A phenylalanine stood out in this site on the target, a bacterial DUF1343 domain-containing protein: it lay among hydrophobic neighbours, against the first helix of a 64-residue, three-helix minibinder.

Target sequence: MKNWERSMDYSQTGLSWVQPSPNMPTLDTAWVYPGMCLIEGTNISEGRGTTKPFEIIGTPYIDPDELAHVLNNLGLQGTTFRPLTFIPTFQKWCGQNCGGVQIHVTDRKQFKPFLTGIAVIREIAHMYPESFKWRNPPYEFETIKMPIDILTGDSSISHMINNYAPLEIIESSWQKDLDSFQKLRKQFLIYK

Starting binder: GFSFARFLLLMEQHQEEVMTEWQEEVQKNKLNKKEQKKLMKKIMKKYFGDLEEQIDKFIELFFR

A model of the two together, with the target as the first chain:
């Protein structure tokens, strides 16, 4: 109890003790970020310029109830999606009313951030094909590669998203690569 | 040669340990943004010390 009392006393500043950084306001932000960072490769707002960056996502062209319904029926483990609207104060869609979802992690052990980020992008691209766009370079000093391909490490993932590949197929594609990488990494560490 | 996506997928396996330890220290010591970045790198090197380039990219994006 004493640690809680000291924490509460500190909050008497009238502000949440939470955020030294506007883009990482809570522990929940950190949980979703390894997957929701992929949104930066699209024209979807990743929620920068709001109080919940990476936890809320959307665009002016999304129907929030429609998207939440679709996402909640994908069978994604450890997460649920709540419909909402928001207006970003800077960056993508600044000043515009966005429809989208808030991502809630309901079981951290079952939650798969990367797969979830892929699923969100795939569904939005499928539901709104005339409005969804991949972000173009430049990104992170790259002038040719698409930002999504930099974030995912290869162009095959964006191609599978564009073709509405089953999530199981997309996941298995990187799982084989990840297994090979970890095997090689263990061998490299032994000889160092 | 190691892709950032491979690093994110490895991070998933250690996410609870990394983020819980980081958040506890940030709150306990009321760390500023510079100190938060240094702490995150220190914690992540315990699990991914061989992947320092990917750690630095993650931190740059995480705190941007």
């Amino acid at each position: 109890m004493k640690n809680w009392e000291r924490s509460m006393d500190y909050s008497q500043t009238g502000l949440s003790w939470v955020q030294p950084s506007p883009n990482m306001p809570t522990l929940d932000t950190a949980w979703v970020y390894p997957g929701m960072c992929l949104i930066e490769g699209t024209n979807i707002s990743e929620g920068r310029g709001t109080t919940k960056p990476f936890e809320i996502i959307g665009t002016p062209y999304i129907d929030p109830d429609e998207l939440a319904h679709v996402l909640n029926n994908l069978g994604l483990q450890g997460t649920t999606f709540r419909p909402l609207t928001f207006i970003p104060t800077f960056q993508k869609w600044c000043g515009q009313n966005c429809g989208g979802v808030q991502i809630h992690v309901t079981d951290r052990k079952q939650f798969k951030p990367f797969l979830t980020g892929i699923a969100v992008i795939r569904e939005i691209a499928h539901m709104y094909p005339e409005s969804f766009k991949w972000r173009n370079p430049p990104y992170e000093f790259e002038t040719i590669k698409m930002p999504i391909d930099i974030l995912t490490g290869d162009s095959s993932i964006s191609h599978m998203i564009n073709n509405y590949a089953p999530l199981e197929i997309i996941e298995s594609s990187w799982q084989k690569d990840l297994d090979s990488f970890q095997k090689l990494r263990k061998q490299f560490l032994i000889y160092k | 040669g190691f892709s950032f996506a491979r690093f994110l997928l490895l991070m998933e396996q250690h996410q609870e340990e990394v983020m819980t330890e980081w958040q506890e220290e940030v709150q306990k010591n009321k760390l500023n943004k510079k100190e938060q970045k240094k702490l995150m790198k220190k914690i992540m090197k315990k699990y991914f010390g061989d992947l320092e380039e990917q750690i630095d990219k993650f931190i740059e994006l995480f705190f941007r």

All structures and effects here came from comparing computed models, and none was measured. Each candidate was made from the baseline, meaning the best design at that point.

## Candidate 1: position 30

With K to N at position 30 introduced, predicted binding stayed about the same. This binder loop position had no stable target contact with either side chain. The pose shifted, and the baseline was kept.

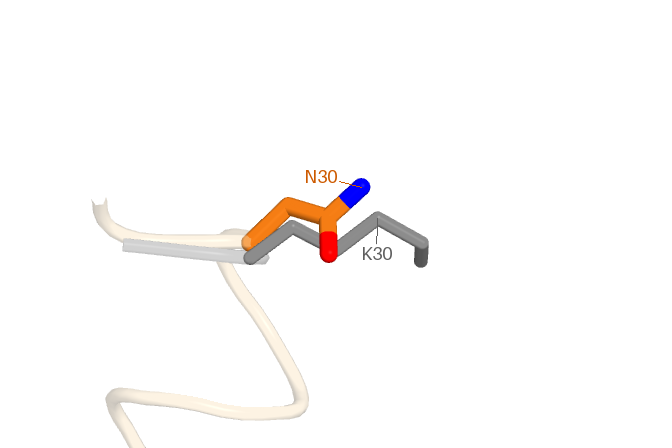
K to N at position 30, with the old binder overlaid on the new pose, the old side chain gray and the new orange; target residues, blue in close-ups, are too distant to appear. Each close-up shows one of several predicted models, with close polar atoms joined by dashes; the text goes by what most predictions agree on, which may be fewer bonds.

## Candidate 2: positions 6 and 64

For R to Q at position 6 with R to H at position 64, the predicted consequence was better binding. In helix 1, Q6 kept packing against target F181 but gave up the salt bridge to D177. At the binder's tail, H64 rested against target R48, losing salt bridges to E40 and E140 but also the arginine's like-charge encounter with R48. Relief of that repulsion may have helped, though neither mutation was tested alone. Both were carried forward.

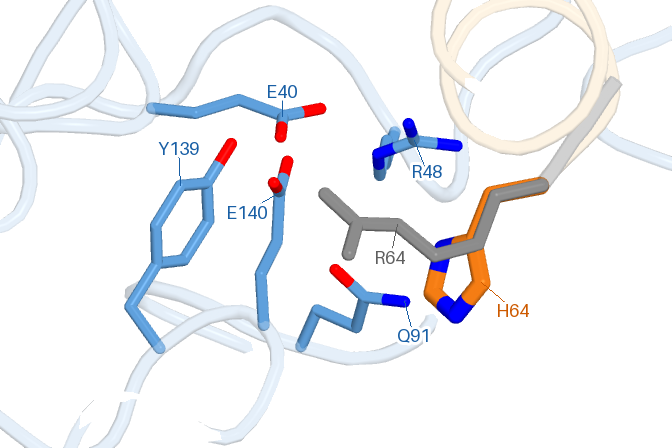
R to H at position 64, with target E40, R48 and E140.

## Candidate 3: positions 13 and 62

The variant with Q to H at position 13 and F to M at position 62 was expected to bind on par with the baseline. In helix 1, H13 lost the hydrogen bond to target Q182. In helix 3, M62 still met target A30 and Y33, but no longer P25 or T29. New packing of binder F58 on target P34 perhaps compensated. Neither mutation was kept.

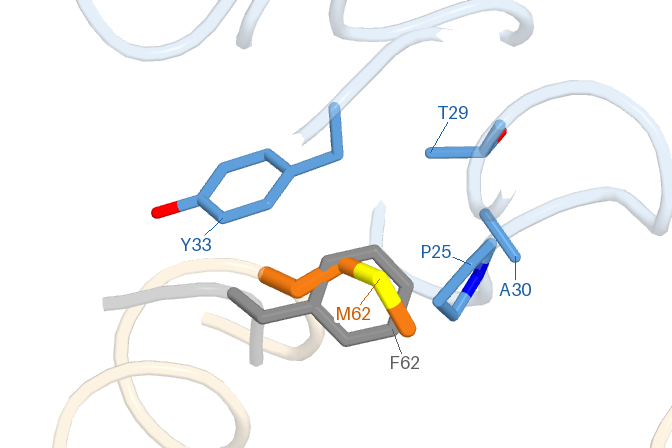
F to M at position 62, with target P25, T29, A30 and Y33.

## Candidate 4: positions 27 and 36

Bottom line on Q to H at position 27 and Q to M at position 36: improved predicted binding. In helix 1, Q27 had lacked a steady partner, whereas H27 lay against target L15 and V18 and hydrogen-bonded to the S16 backbone. In helix 2, M36 also reached target V18, replacing a glancing contact with M24 and P25. Covering this hydrophobic loop plausibly helped, although the pose also shifted. Both mutations entered the baseline.

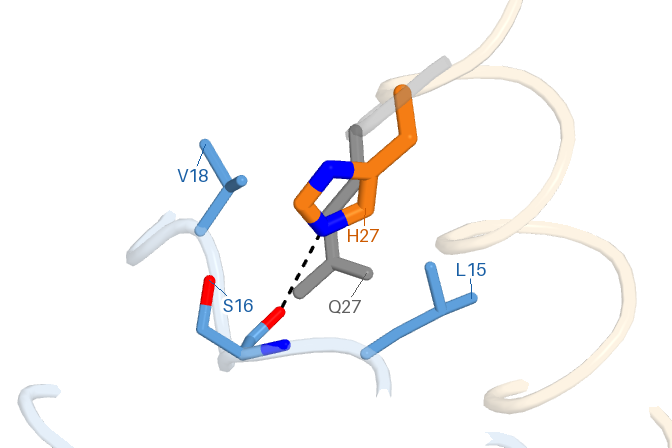
Q to H at position 27, with the old binder overlaid on the new pose beside target L15, S16 and V18.

## Candidate 5: positions 24 and 61

As for E to N at position 24 with L to Q at position 61, predicted binding suffered. The shorter N24 in helix 1 only grazed target L15, where glutamate had packed. In helix 3, Q61 traded a backbone hydrogen bond to target Y33 for packing there and a hydrogen bond to E140. Binder Q6, H14 and E16 lost hydrogen bonds too, which may have outweighed the gains. The baseline stood.

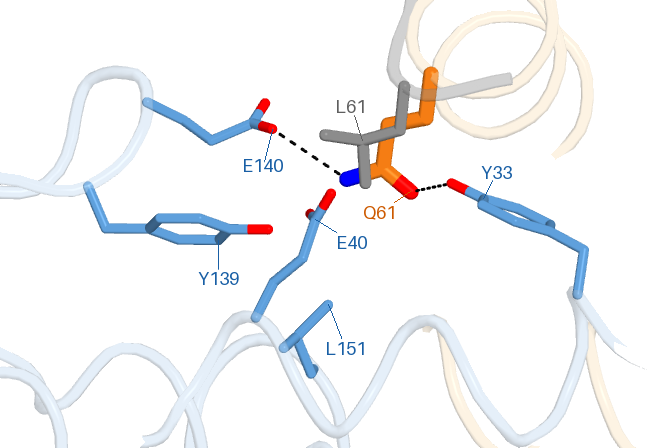
L to Q at position 61, with target Y33, Y139 and E140.

## Candidate 6: positions 9 and 25

If I had to sum up the prediction for L to M at position 9 with E to D at position 25, it would be "much worse". Both sat in helix 1, but position 25 had no steady contact before or after. Binder L9 had nestled among target F114, W174 and L178, and M9 lost L178. I suspect the longer, more flexible methionine fitted this hydrophobic patch poorly. Both mutations were dropped.

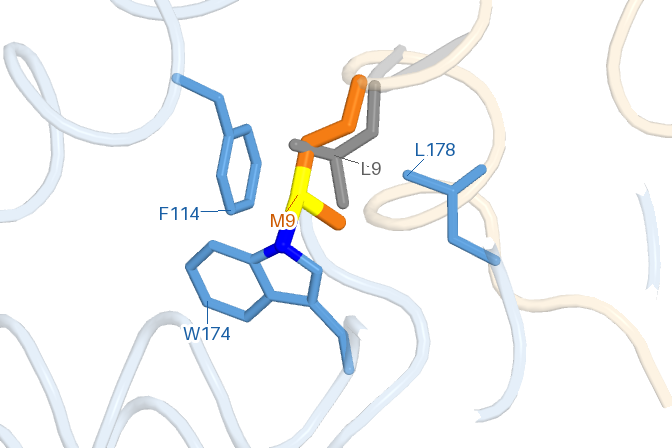
L to M at position 9, with target F114, W174 and L178.

## Candidate 7: position 12

When E to R at position 12 was introduced, predicted binding weakened sharply. In helix 1, E12 had packed against target P113 and hydrogen-bonded to the F114 backbone. Arginine is longer and cannot accept a hydrogen bond as glutamate does, but the model gave no reliable pose, so contacts could not explain the loss. The baseline was unchanged.

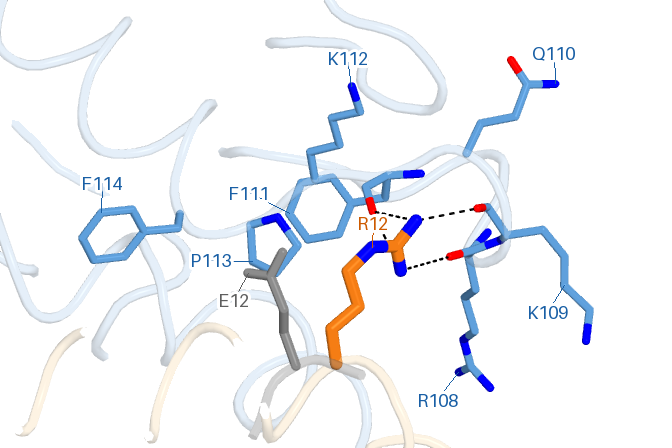
E to R at position 12, with target residues R108 through F114.

## Candidate 8: positions 9 and 64

The computed consequence of L to V at position 9 with H to R at position 64 was stronger binding. The smaller V9 still touched target F114, W174 and L178, while the nearby backbones of binder F4 and A5 formed hydrogen bonds with that of target T152. The restored R64 regained salt bridges to target E40 and E140 and hydrogen-bonded to Y139, despite sitting near R48 again. That cast doubt on histidine as the source of the gain in candidate 2. Either mutation could have helped here, and both were kept.

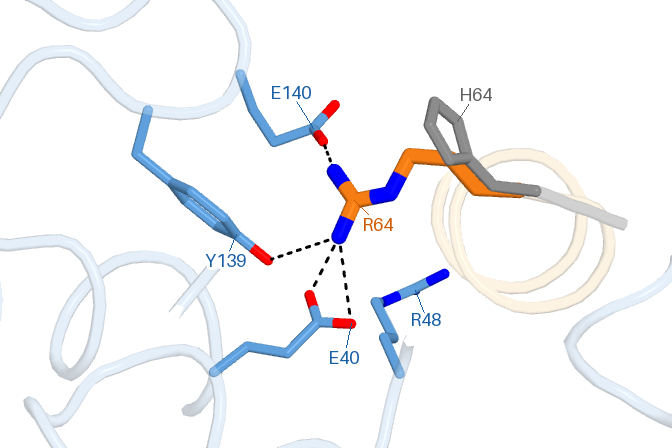
H to R at position 64, with target E40, R48, Y139 and E140.

## Candidate 9: positions 4 and 16

The variant with F to L at position 4 and E to H at position 16 was expected to bind more weakly than the baseline. Early in helix 1, L4 touched target L151 but lost the backbone bond to T152. Further along, E16 had made a salt bridge to target R108 and a hydrogen bond to the Y10 backbone, while H16 merely packed against target W4 and W31. Those polar bonds may have been worth the glutamate's closeness to target D9. Neither mutation was retained.

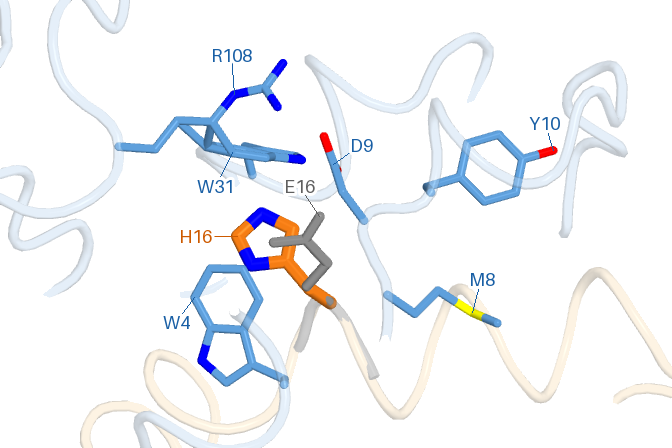
E to H at position 16, with target W4, D9, Y10, W31 and R108.

## Candidate 10: positions 58 and 63

Bottom line on F to L at position 58 and F to K at position 63: far poorer predicted binding. In helix 3, F58 had rested on target Y33 and F63 on target P20. Afterwards L58 only brushed Y33, and K63 scarcely reached target N23. Aromatic rings pack well against tyrosine and proline, so losing those flat faces probably hurt, though the blame could not be divided. Both phenylalanines stayed.

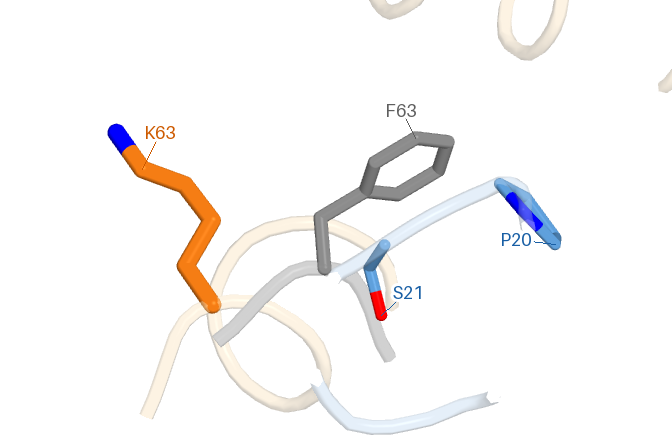
F to K at position 63, with target P20 and S21.

## Candidate 11: positions 5 and 27

On A to L at position 5 with H to Q at position 27, modelled binding suffered badly. In helix 1, A5 had sat against target F114 and T152; L5 kept T152 but met W174 instead of F114. Binder F4 and E12 also lost hydrogen bonds to the target backbone. Since Q27 preserved the histidine's contacts, crowding at position 5 seemed the likelier cause. The pair was discarded.

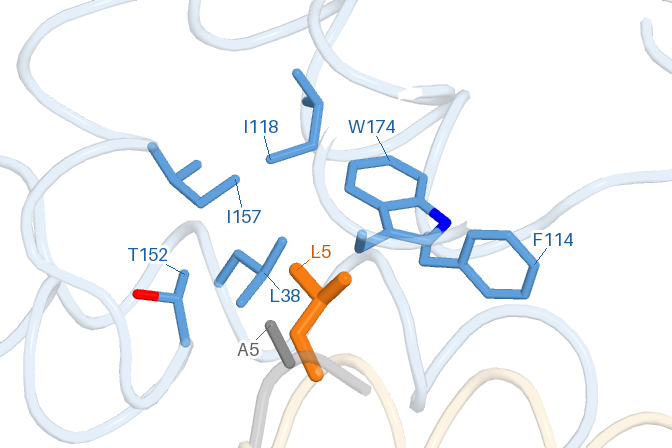
A to L at position 5, with target F114, T152 and W174.

## Candidate 12: positions 9 and 27

In a word, the prediction for V to L at position 9 with H to Q at position 27 was "worse". Binder L9 touched the same residues as valine, and Q27 held the target's L15 to V18 loop, even adding a hydrogen bond to S16. However, binder F4 and A5 lost their backbone bonds to target T152, reversing a change seen in candidate 8. Leucine's bulk may have seated the helix differently, but a cost from Q27 could not be excluded. The baseline remained.

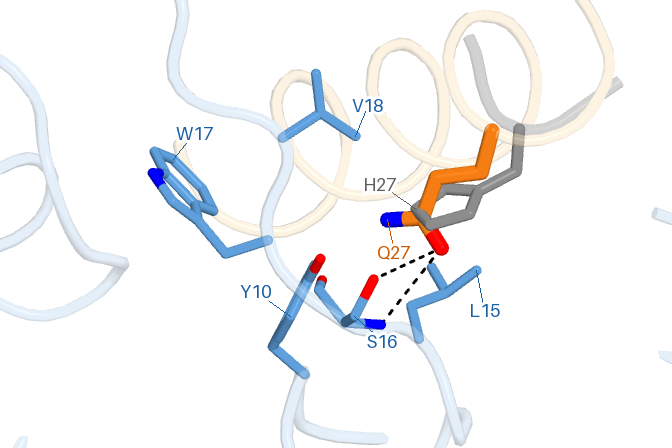
H to Q at position 27, with target L15, S16, W17 and V18.

## Candidate 13: positions 12 and 16

With E to R at position 12 and E to A at position 16 introduced, predicted binding weakened. Binder R12 left target P113 and F114 and hydrogen-bonded to the backbones of K109 and F111. Binder A16 still touched target W31 but lost the R108 salt bridge and Y10 hydrogen bond. The arginine's new bonds apparently did not repay those losses, and neither mutation was kept.

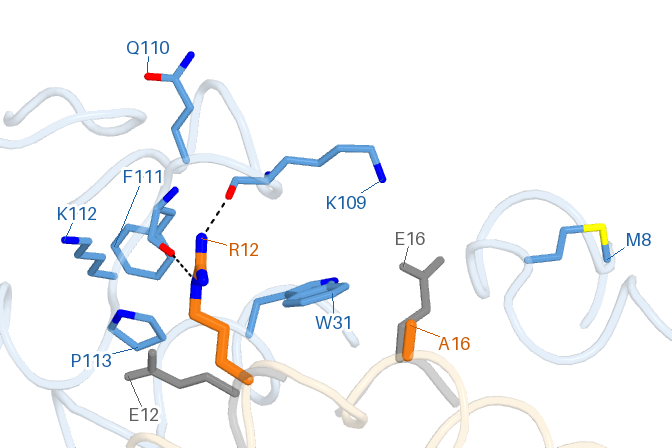
E to R at position 12 and E to A at position 16, with target W31, K109, F111 and P113.

## Candidate 14: position 12

For E to V at position 12, the predicted consequence was improved binding. Valine gave up the hydrogen bond to the target F114 backbone but packed against P34 as well as P113, and binder M11 also reached target P34. This lone mutation suggested that a compact nonpolar side chain suited the space between the prolines better than either charged residue. It joined the baseline.

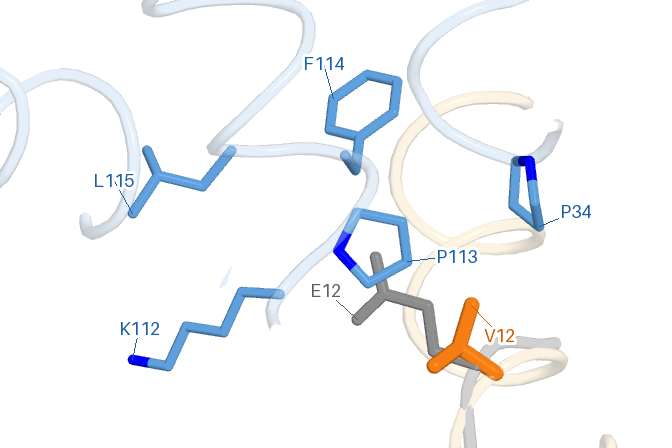
E to V at position 12, with target P34, P113 and F114.

## Candidate 15: positions 3 and 60

The variant with S to T at position 3 and E to R at position 60 was expected to bind more strongly than the baseline. In the binder's opening loop, T3 packed against target G153 and D154, which serine had only skimmed. In helix 3, E60 had lacked a stable contact, while R60 formed a salt bridge with target E140. The added methyl group and the complementary charge were both plausible contributors, and both mutations were kept.

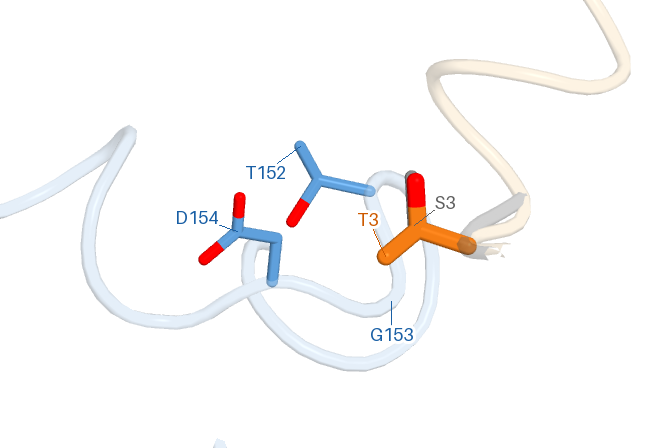
S to T at position 3, with target T152, G153 and D154.

## The resulting design and its lessons

Candidate 15 was the best design overall, with a confidently modelled interface and far better predicted binding than the start.

Final binder: GFTFAQFLVLMVQHQEEVMTEWQEEVHKNKLNKKEMKKLMKKIMKKYFGDLEEQIDKFIRLFFR

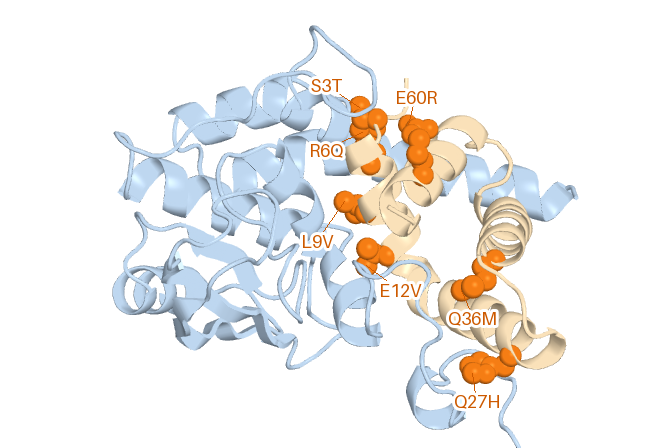
The final complex, with the target pale blue, the binder pale orange and side chains that differ from the start shown as orange spheres.

The predictions favored compact nonpolar side chains where helix 1 crossed the target's F114 patch and nearby prolines: binder A5, V9 and V12, alongside L8. Only the gain from V12 was isolated; the other preferences were inferred from paired mutations and contacts. Further along, the favored designs had binder E16 opposite target R108, and binder H27 and M36 covering target V18.

In helix 3 and the tail, the predictions favored aromatic rings at binder positions 58 and 63, against target Y33 and P20, and arginines at 60 and 64 facing the target's acidic E40 and E140 patch. They argued against arginine at binder position 12 and, less directly, against extra bulk at 5 or 9, removing the acid at 16, or stripping the rings from 58 and 63 together.